User: An arginine sits on a helix just past a short loop in the Deinococcus DUF309 domain-containing protein, and I'm looking at a nanobody designed against that surface.

Target sequence: MQERLKKGILLFNARQYWEAHEAWEELWMQATGDDRKALSVLILFAAAMHKRWVHGSLTHRNFHKAQRHLNEIPCLFEGINLCSLKETVWQALSDPEVTPEIPLD

Starting nanobody: EVQLLESGGGLVQPGGSLRLSCAASGRSVSSLFMAWFRQAPGKERELVSEIETDGSTNYADSVKGRFTISRDNSKNTLYLQMNSLKPEDTAVYYCNAEIDDDLGFDEYWGQGTLVTVSS

Folding the sequences together gives this model.
């Protein structure tokens, strides 16, 4: 697993959504094809969580952008099940008791 | 970088009409997802209407058929036409914009404009 990808996962699981988004953006800038779309999904999930719980945004546009990308790629990316993560992030956008987590290993 | 300035709020009788304006600067409204939100006293902020970059619109069920979102690209302004106003429409109305990109991070809010519907 690429070091910046893992760094972003650790930050995301620590609820540091702004910093996770920044770590993944560095990879995204050099990625192409399905890898770029998968990184966009991760970035947009982090942005959705940050905007919802830090800025009080209720539009959920970043989640819906992520879902559109995810519909075009496989669920599995570098050992991450993006489809399972989508389900948890959606729940977490309306329920502060739900914390999305990306399993390592 | 993107600044939003709402205007057009005020006191209006039930059944009346009002048009809100949101003047944008820093980016063209044609490159933004834009929305109107409102917040009544003691309530959470709620989506009223949104317009996507392609012009597609969505409305909350409580305002469908009474409110119309639109934009004028030449004036770089978002509008909300509010007809058949009810006391439950009383709220501070906020303009919201997001940049349409895969980074998803730049969200902007106006200061709000108060709408009061009362006899």
């Amino acid at each position: 697993m690429q070091e910046r990808l893992k760094k972003g996962i650790l930050l995301f699981n620590a609820r540091q959504y702004w910093e996770a988004h920044e770590a993944w953006e560095e990879l995204w800038m050099q990625a192409t094809g399905d890898d770029r779309k998968a990184l966009s999904v991760l970035i947009l999930f982090a942005a959705a969580m940050h905007k919802r719980w830090v800025h009080g945004s209720l539009t959920h546009r970043n989640f819906h952008k992520a879902q559109r990308h995810l519909n075009e790629i496989p669920c599995l990316f570098e050992g991450i099940n993006l489809c399972s993560l989508k389900e948890t992030v959606w729940q977490a956008l309306s329920d502060p008791e739900v914390t999305p987590e990306i399993p390592l290993d | 970088e993107v600044q939003l300035l709402e205007s057009g709020g005020g006191l209006v009788q039930p059944g009346g009409s009002l048009r809100l304006s949101c003047a944008a600067s820093g980016r063209s409204v044609s490159s933004l997802f834009m929305a109107w939100f409102r917040q009544a006293p003691g309530k959470e902020r709620e989506l009223v209407s949104e317009i996507e970059t392609d012009g597609s619109t969505n409305y909350a069920d409580s305002v469908k058929g009474r409110f119309t979102i639109s934009r004028d690209n030449s004036k770089n302004t978002l509008y909300l036409q509010m007809n058949s106003l009810k006391p439950e429409d009383t709220a501070v109305y906020y303009c919201n914009a997001e940049i349409d990109d895969d980074l998803g991070f730049d969200e902007y809010w106006g200061q709000g404009t108060l709408v009061t519907v009362s006899s």

Expert: Every structure and binding effect here is a model's prediction, not a measurement. Mutations are in the nanobody, numbered sequentially along the chain, and each candidate is compared with the running best.

User: The starting design has no reliable placement, so its contacts are unknown. What happens with F33Y in CDR1 plus D102S in CDR3?

Expert: The candidate ranks better and becomes the running best. Y33 lies against target K51 and R61, and S102 makes a backbone hydrogen bond with target K65. The mutations arrive together, so neither can take the credit alone.

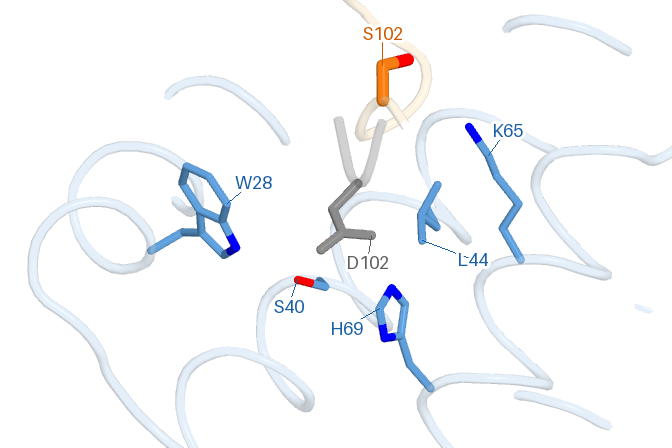
D102S near target W28, S40 and K65, with the old side chain gray, the new one orange and target residues blue. In every panel, a dashed line is a polar contact in that particular model; the text counts only contacts that most of the models share.

User: In CDR2, E50 hydrogen-bonds to target S57 and the L58 backbone, while E52 hydrogen-bonds to target T59 and forms a salt bridge with R61. What about E50W with E52D?

Expert: Predicted binding is reduced, and the model cannot place the nanobody with confidence. Tryptophan may be too bulky here and cannot accept hydrogen bonds as glutamate does, though either mutation could be responsible.

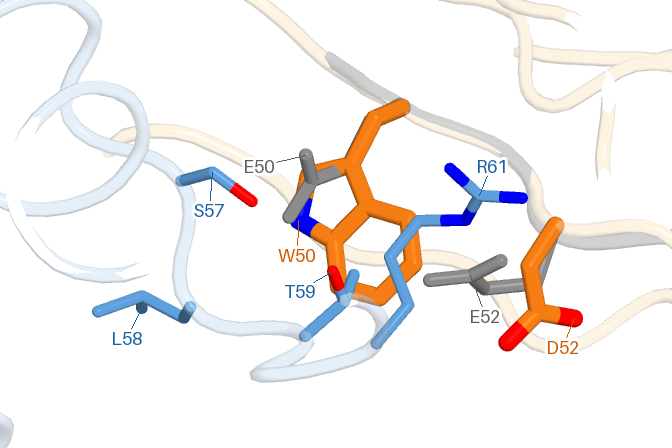
E50W and E52D laid onto the earlier pose, beside target S57, L58, T59 and R61.

User: D100 in CDR3 has a salt bridge to target R61 and a backbone hydrogen bond with K65. How does D100E do?

Expert: Predicted binding is essentially unchanged, and the mutation is not kept. E100 only grazes target K65. The contacts don't explain why losing the bridge costs so little.

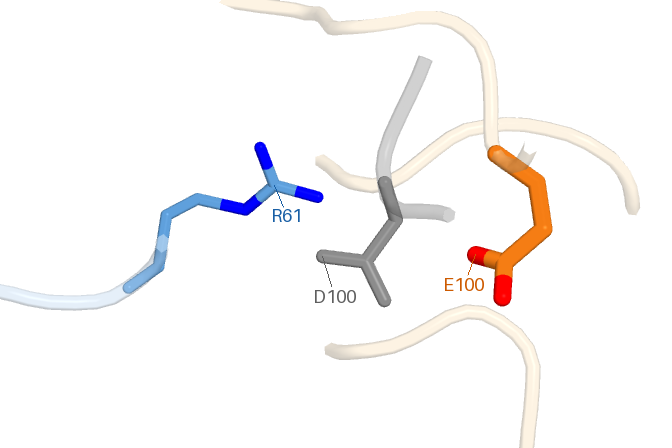
D100E beside target R61.

User: Take E52K, L103Y and E107D together. E52 pairs with target R61; in CDR3, L103 rests against target W28, S40 and I43, and E107 pairs with target K51.

Expert: This candidate ranks far worse, with no dependable pose. Lysine facing target R61 probably turns attraction into repulsion, and tyrosine may crowd the leucine's site, but the effects can't be separated.

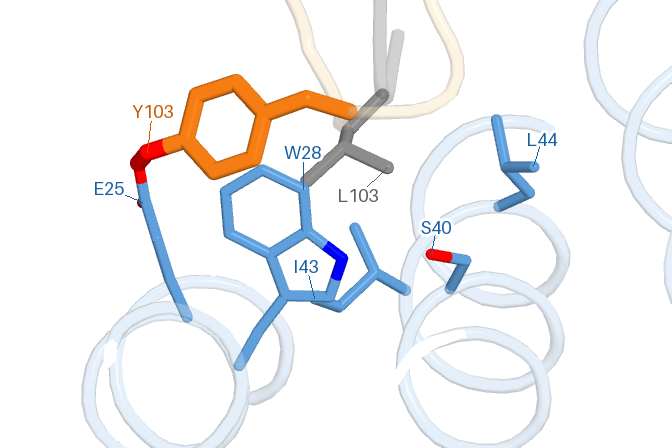
L103Y among target E25, W28, S40, I43 and L44.

User: And D100A, at the aspartate that pairs with target R61?

Expert: It underperforms in silico, and the placement becomes uncertain. Since glutamate is tolerated in this design, a negative charge may help near target R61 and K65 even without a steady bridge.

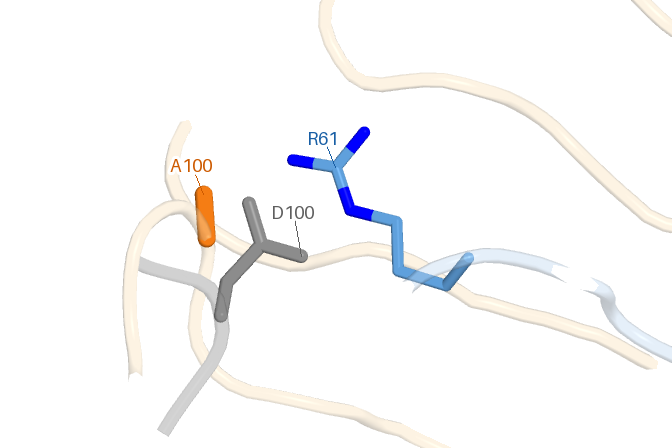
D100A beside target R61.

User: What does E52D do alone? The glutamate touches target T59 and R61.

Expert: The modelled interaction gets stronger, and E52D is carried forward. D52 keeps the bridge to target R61, while nanobody Y33 now meets target T59 and nanobody N58 meets target L58. The shorter acid may let its neighbors settle closer. This also points to W50 as the likelier problem in the earlier pair.

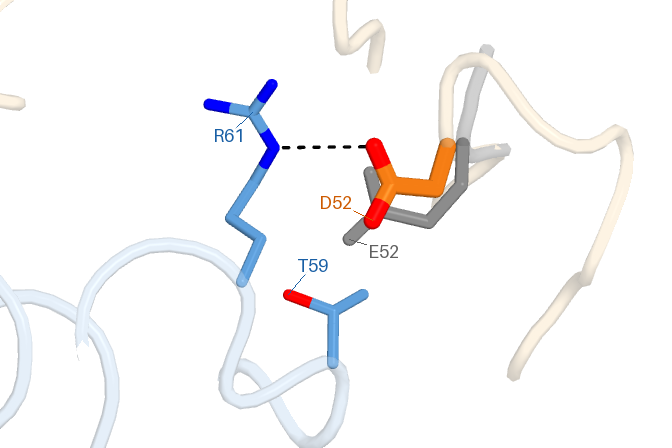
E52D beside target T59 and R61.

User: With D52 in place, D100 still contacts target R61 and K65. What does D100E do now?

Expert: Predicted binding is greatly reduced, and no convincing pose remains. The same mutation is neutral alongside E52, so these two acids, both near target R61, may depend on each other's length.

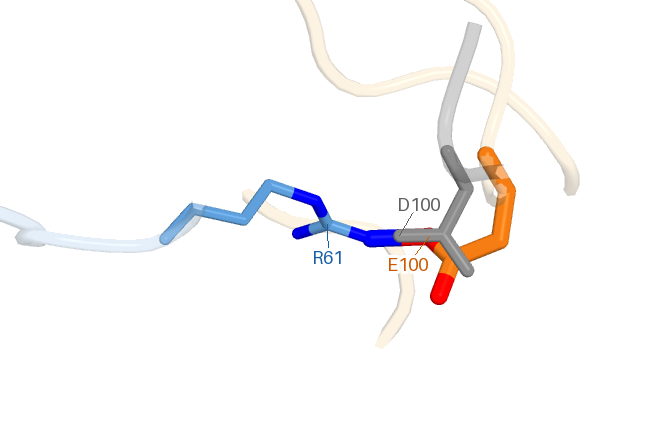
D100E next to target R61.

User: N58 in CDR2 leans on target L58. How about N58T?

Expert: That ranks worse. T58 leaves target L58 and only brushes T59, perhaps because a short, branched side chain lacks asparagine's reach.

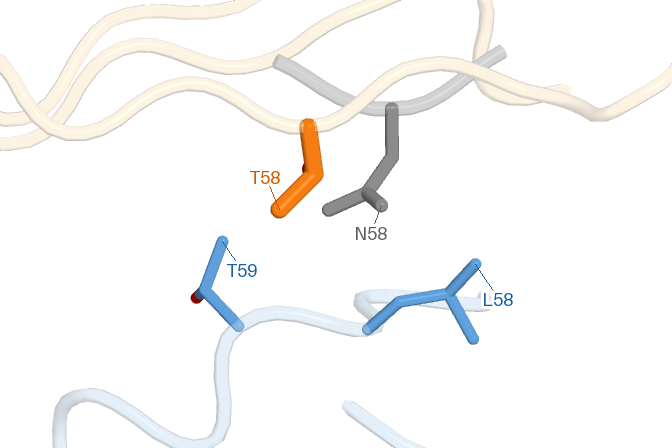
N58T beside target L58 and T59.

User: S102 has its backbone hydrogen bond with target K65. What if the mutation is S102E?

Expert: The modelled interaction gets weaker. E102 reaches target W28 and forms a salt bridge with R36, but the contacts around target K65 reshuffle, and nanobody E98 loses its bridge there. The new ion pair seems not to repay the disturbance to CDR3.

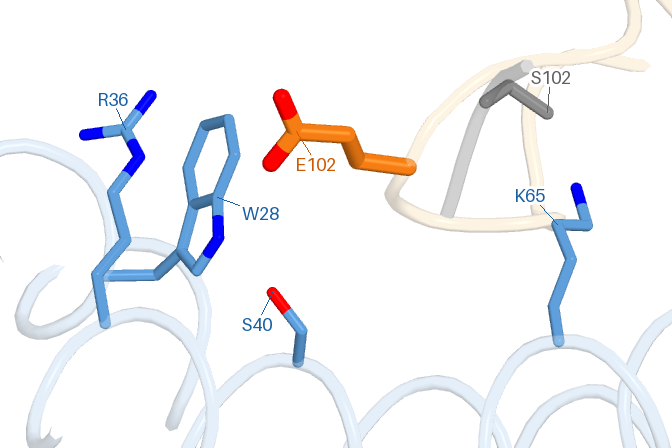
S102E among target W28, R36, S40 and K65.

User: Back at N58, against target L58, what does N58D do?

Expert: It underperforms in silico. D58 makes no lasting contact, nanobody E50 loses its bond to the target L58 backbone, and nanobody E98 loses its bridge to target R61. Aspartate is about asparagine's size, so the likely trouble is a charge beside a hydrophobic residue.

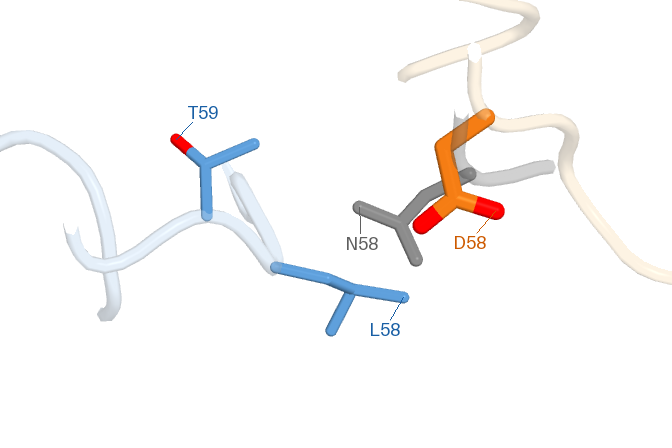
N58D beside target L58 and T59.

User: Suppose T53V in CDR2 accompanies D100E. T53 just brushes target R61, where D100 has its bridge.

Expert: The pair ranks far worse and has no reliable placement. D100E does that alone in this design, so all we learn about valine is that it offers no rescue.

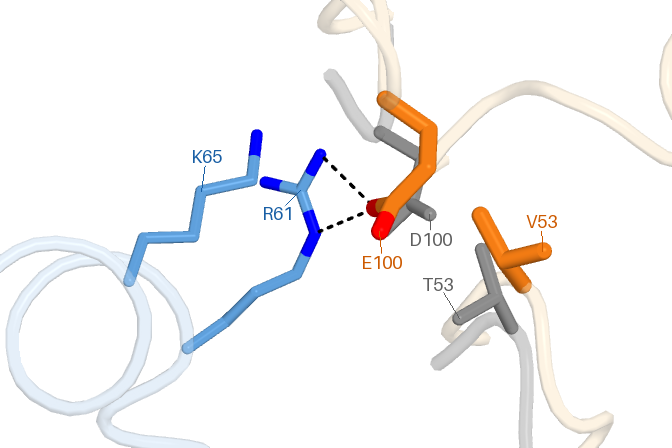
T53V and D100E near target R61 and K65.

User: E50 holds the target's S57 to T59 loop. E98 in CDR3 forms salt bridges with target K51, R61 and K65 and hydrogen-bonds to N62. What about E50H with E98W?

Expert: They are predicted to destabilize the complex. The nanobody adopts a different pose, with H50 making no steady contact and W98 meeting target E25, W28 and M29. Removing both acids probably leaves too little to hold the original orientation.

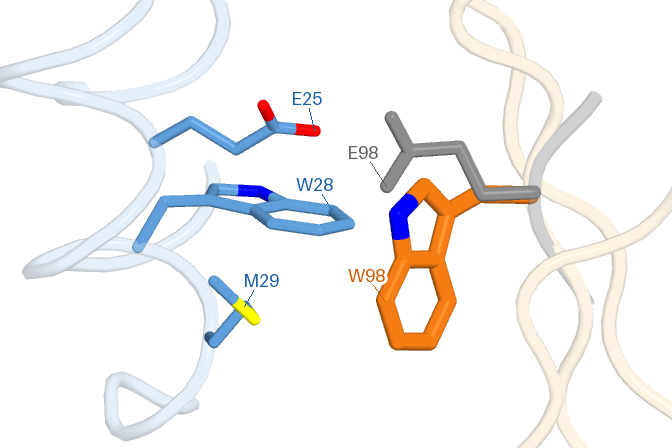
E98W near target E25, W28 and M29, with the old binder laid onto the new pose.

User: Consider S28T, D100E and E107D. S28 in CDR1 has no steady contact, D100 meets target R61 and K65, and E107 pairs with target K51.

Expert: This combination outperforms the running best in silico, and all three are kept. E100 bridges to target R61 and R68 and keeps the backbone bond with K65. D107 still pairs with target K51, although nanobody Y33 loses touch with that lysine, and T28 stays off the interface. Given D100E's earlier results, its effect appears to depend on the accompanying residues.

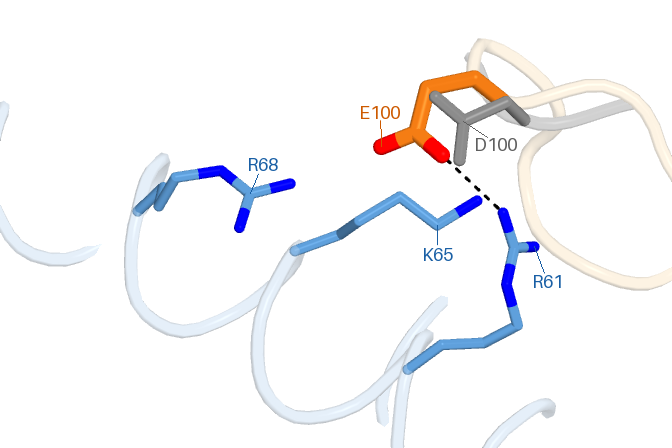
D100E among target R61, K65 and R68.

User: I99 in CDR3 makes only glancing contact with target R61 and K65. What does I99P do?

Expert: Predicted binding is greatly improved, making this the running best. P99 itself only skims target K65. Nanobody G104 gains a backbone hydrogen bond with target K51, E98 lies against target R61 and D52 against target T59, while D52 and E100 lose their bridges to target R61. Proline restricts the backbone, so it may hold CDR3 in a shape that fits.

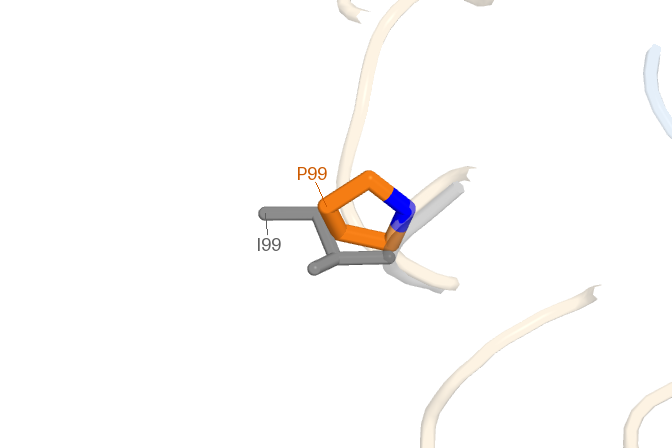
I99P, with no target residue close enough to be drawn.

User: D52 now rests on target T59, and L103 on target W28, S40, I43 and L44. How do D52R and L103F fare together?

Expert: The modelled interaction gets much weaker. F103 keeps the leucine's partners and adds target E25, but R52 finds no stable partner, and nanobody E50, Y33 and F37 lose contacts with target S57, T59 and H55, respectively. A positive charge near target R61 is a plausible cause, though the larger ring may contribute.

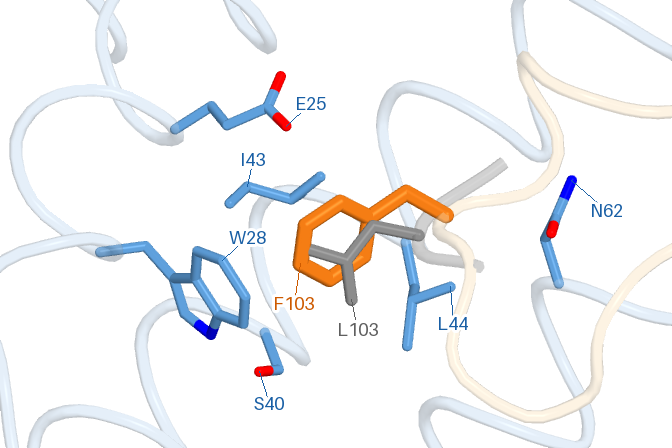
L103F among target E25, W28, S40, I43 and L44.

User: What about Y33R, L103Y and F105I? Y33 touches target T59 and R61, and L103 sits by target W28 and L44. F105 in CDR3 nestles among target Y17, W18, H21, I43, A46, A47 and H50.

Expert: The candidate ranks far worse, and the model finds no trustworthy pose. Arginine could repel target R61, tyrosine could crowd its site, and isoleucine could underfill the aromatic pocket. None is isolated here.

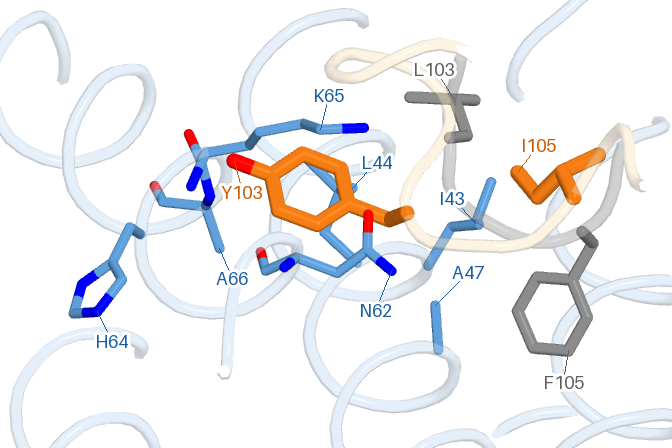
L103Y and F105I laid onto the earlier pose, near target I43, L44, A47 and K65.

User: G104 has that backbone hydrogen bond with target K51. What happens with G104I?

Expert: It is predicted to destabilize the complex severely. I104 takes over much of the leucine's site, against target W28, S40 and I43, while nanobody E98 and E100 lose their links to target K65. Glycine probably allows a turn that a branched residue cannot, so the loop shifts.

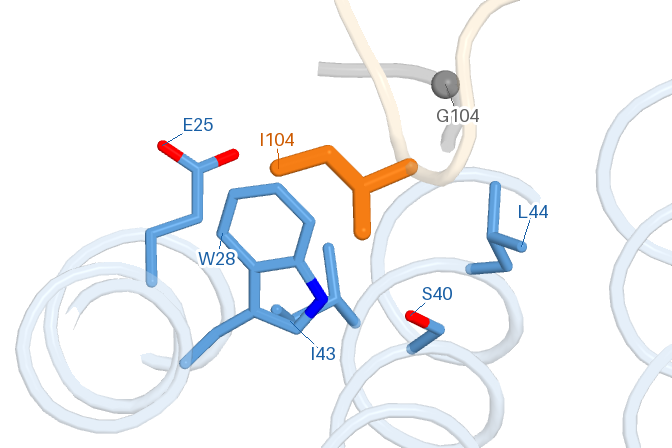
G104I near target E25, W28, S40 and I43, with the old binder laid onto the new pose.

User: D52 touches target T59, E100 has a backbone bond with target K65, and D107 pairs with target K51. What do D52E, E100D and D107E do together?

Expert: Predicted binding is sharply reduced, although every charge is preserved. E52 regains the bridge to target R61 and D100 keeps the backbone bond. But E107 leaves target K51 and only grazes W18 and H55, and nanobody G104 loses its bond to that lysine too. Side-chain length seems to matter, though no single reversal can be blamed.

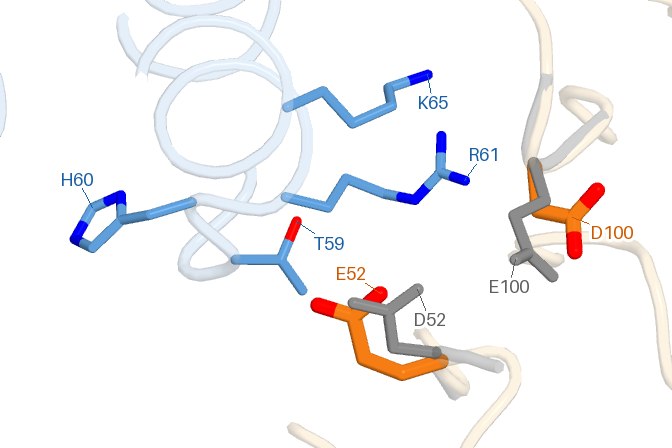
D52E and E100D near target T59, R61 and K65.

User: Which design comes out best overall?

Expert: The I99P candidate, which also carries S28T, F33Y, E52D, D100E, D102S and E107D. It ranks far better than the start, and its predicted interface is confident.

Best nanobody: EVQLLESGGGLVQPGGSLRLSCAASGRTVSSLYMAWFRQAPGKERELVSEIDTDGSTNYADSVKGRFTISRDNSKNTLYLQMNSLKPEDTAVYYCNAEPEDSLGFDDYWGQGTLVTVSS

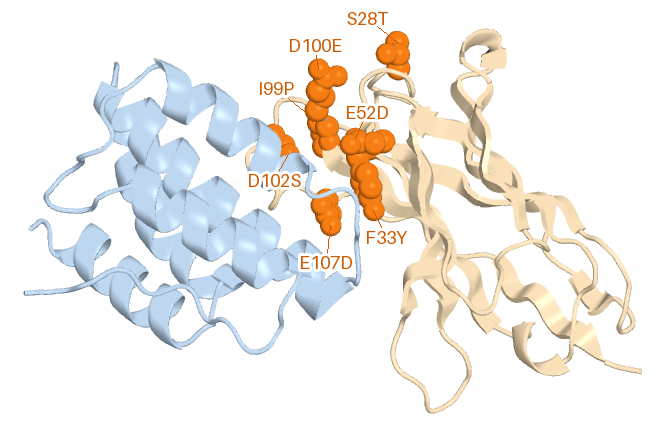
The whole final complex, with the target pale blue, the binder pale orange and side chains that differ from the start as orange spheres.

User: So what does this target want from a binder?

Expert: The predictions favor acids facing its basic residues, with hydrophobic anchors alongside. Nanobody E98 engages target K51, R61 and K65, and D107 also pairs with target K51. Nanobody F105 fills the pocket around target W18, H21 and H50, while L103 covers target W28, I43 and L44. Proline at nanobody position 99 and glycine at 104 appear to shape CDR3, whose E100 and S102 make backbone hydrogen bonds with target K65.

Along the target's H55 to R61 stretch, the favored nanobody residues are a hydrogen-bonding glutamate at 50, a short acid at 52, asparagine at 58, and the aromatic Y33 and framework F37.

The predictions argue against a bulky residue at nanobody position 104, alanine at 100 and glutamate at 102. From combined mutations only, they also disfavor positive charges near target R61 and rings at nanobody positions 50 and 103. Even swapping aspartate and glutamate calls for care, because the predicted effect depends on the rest of the design.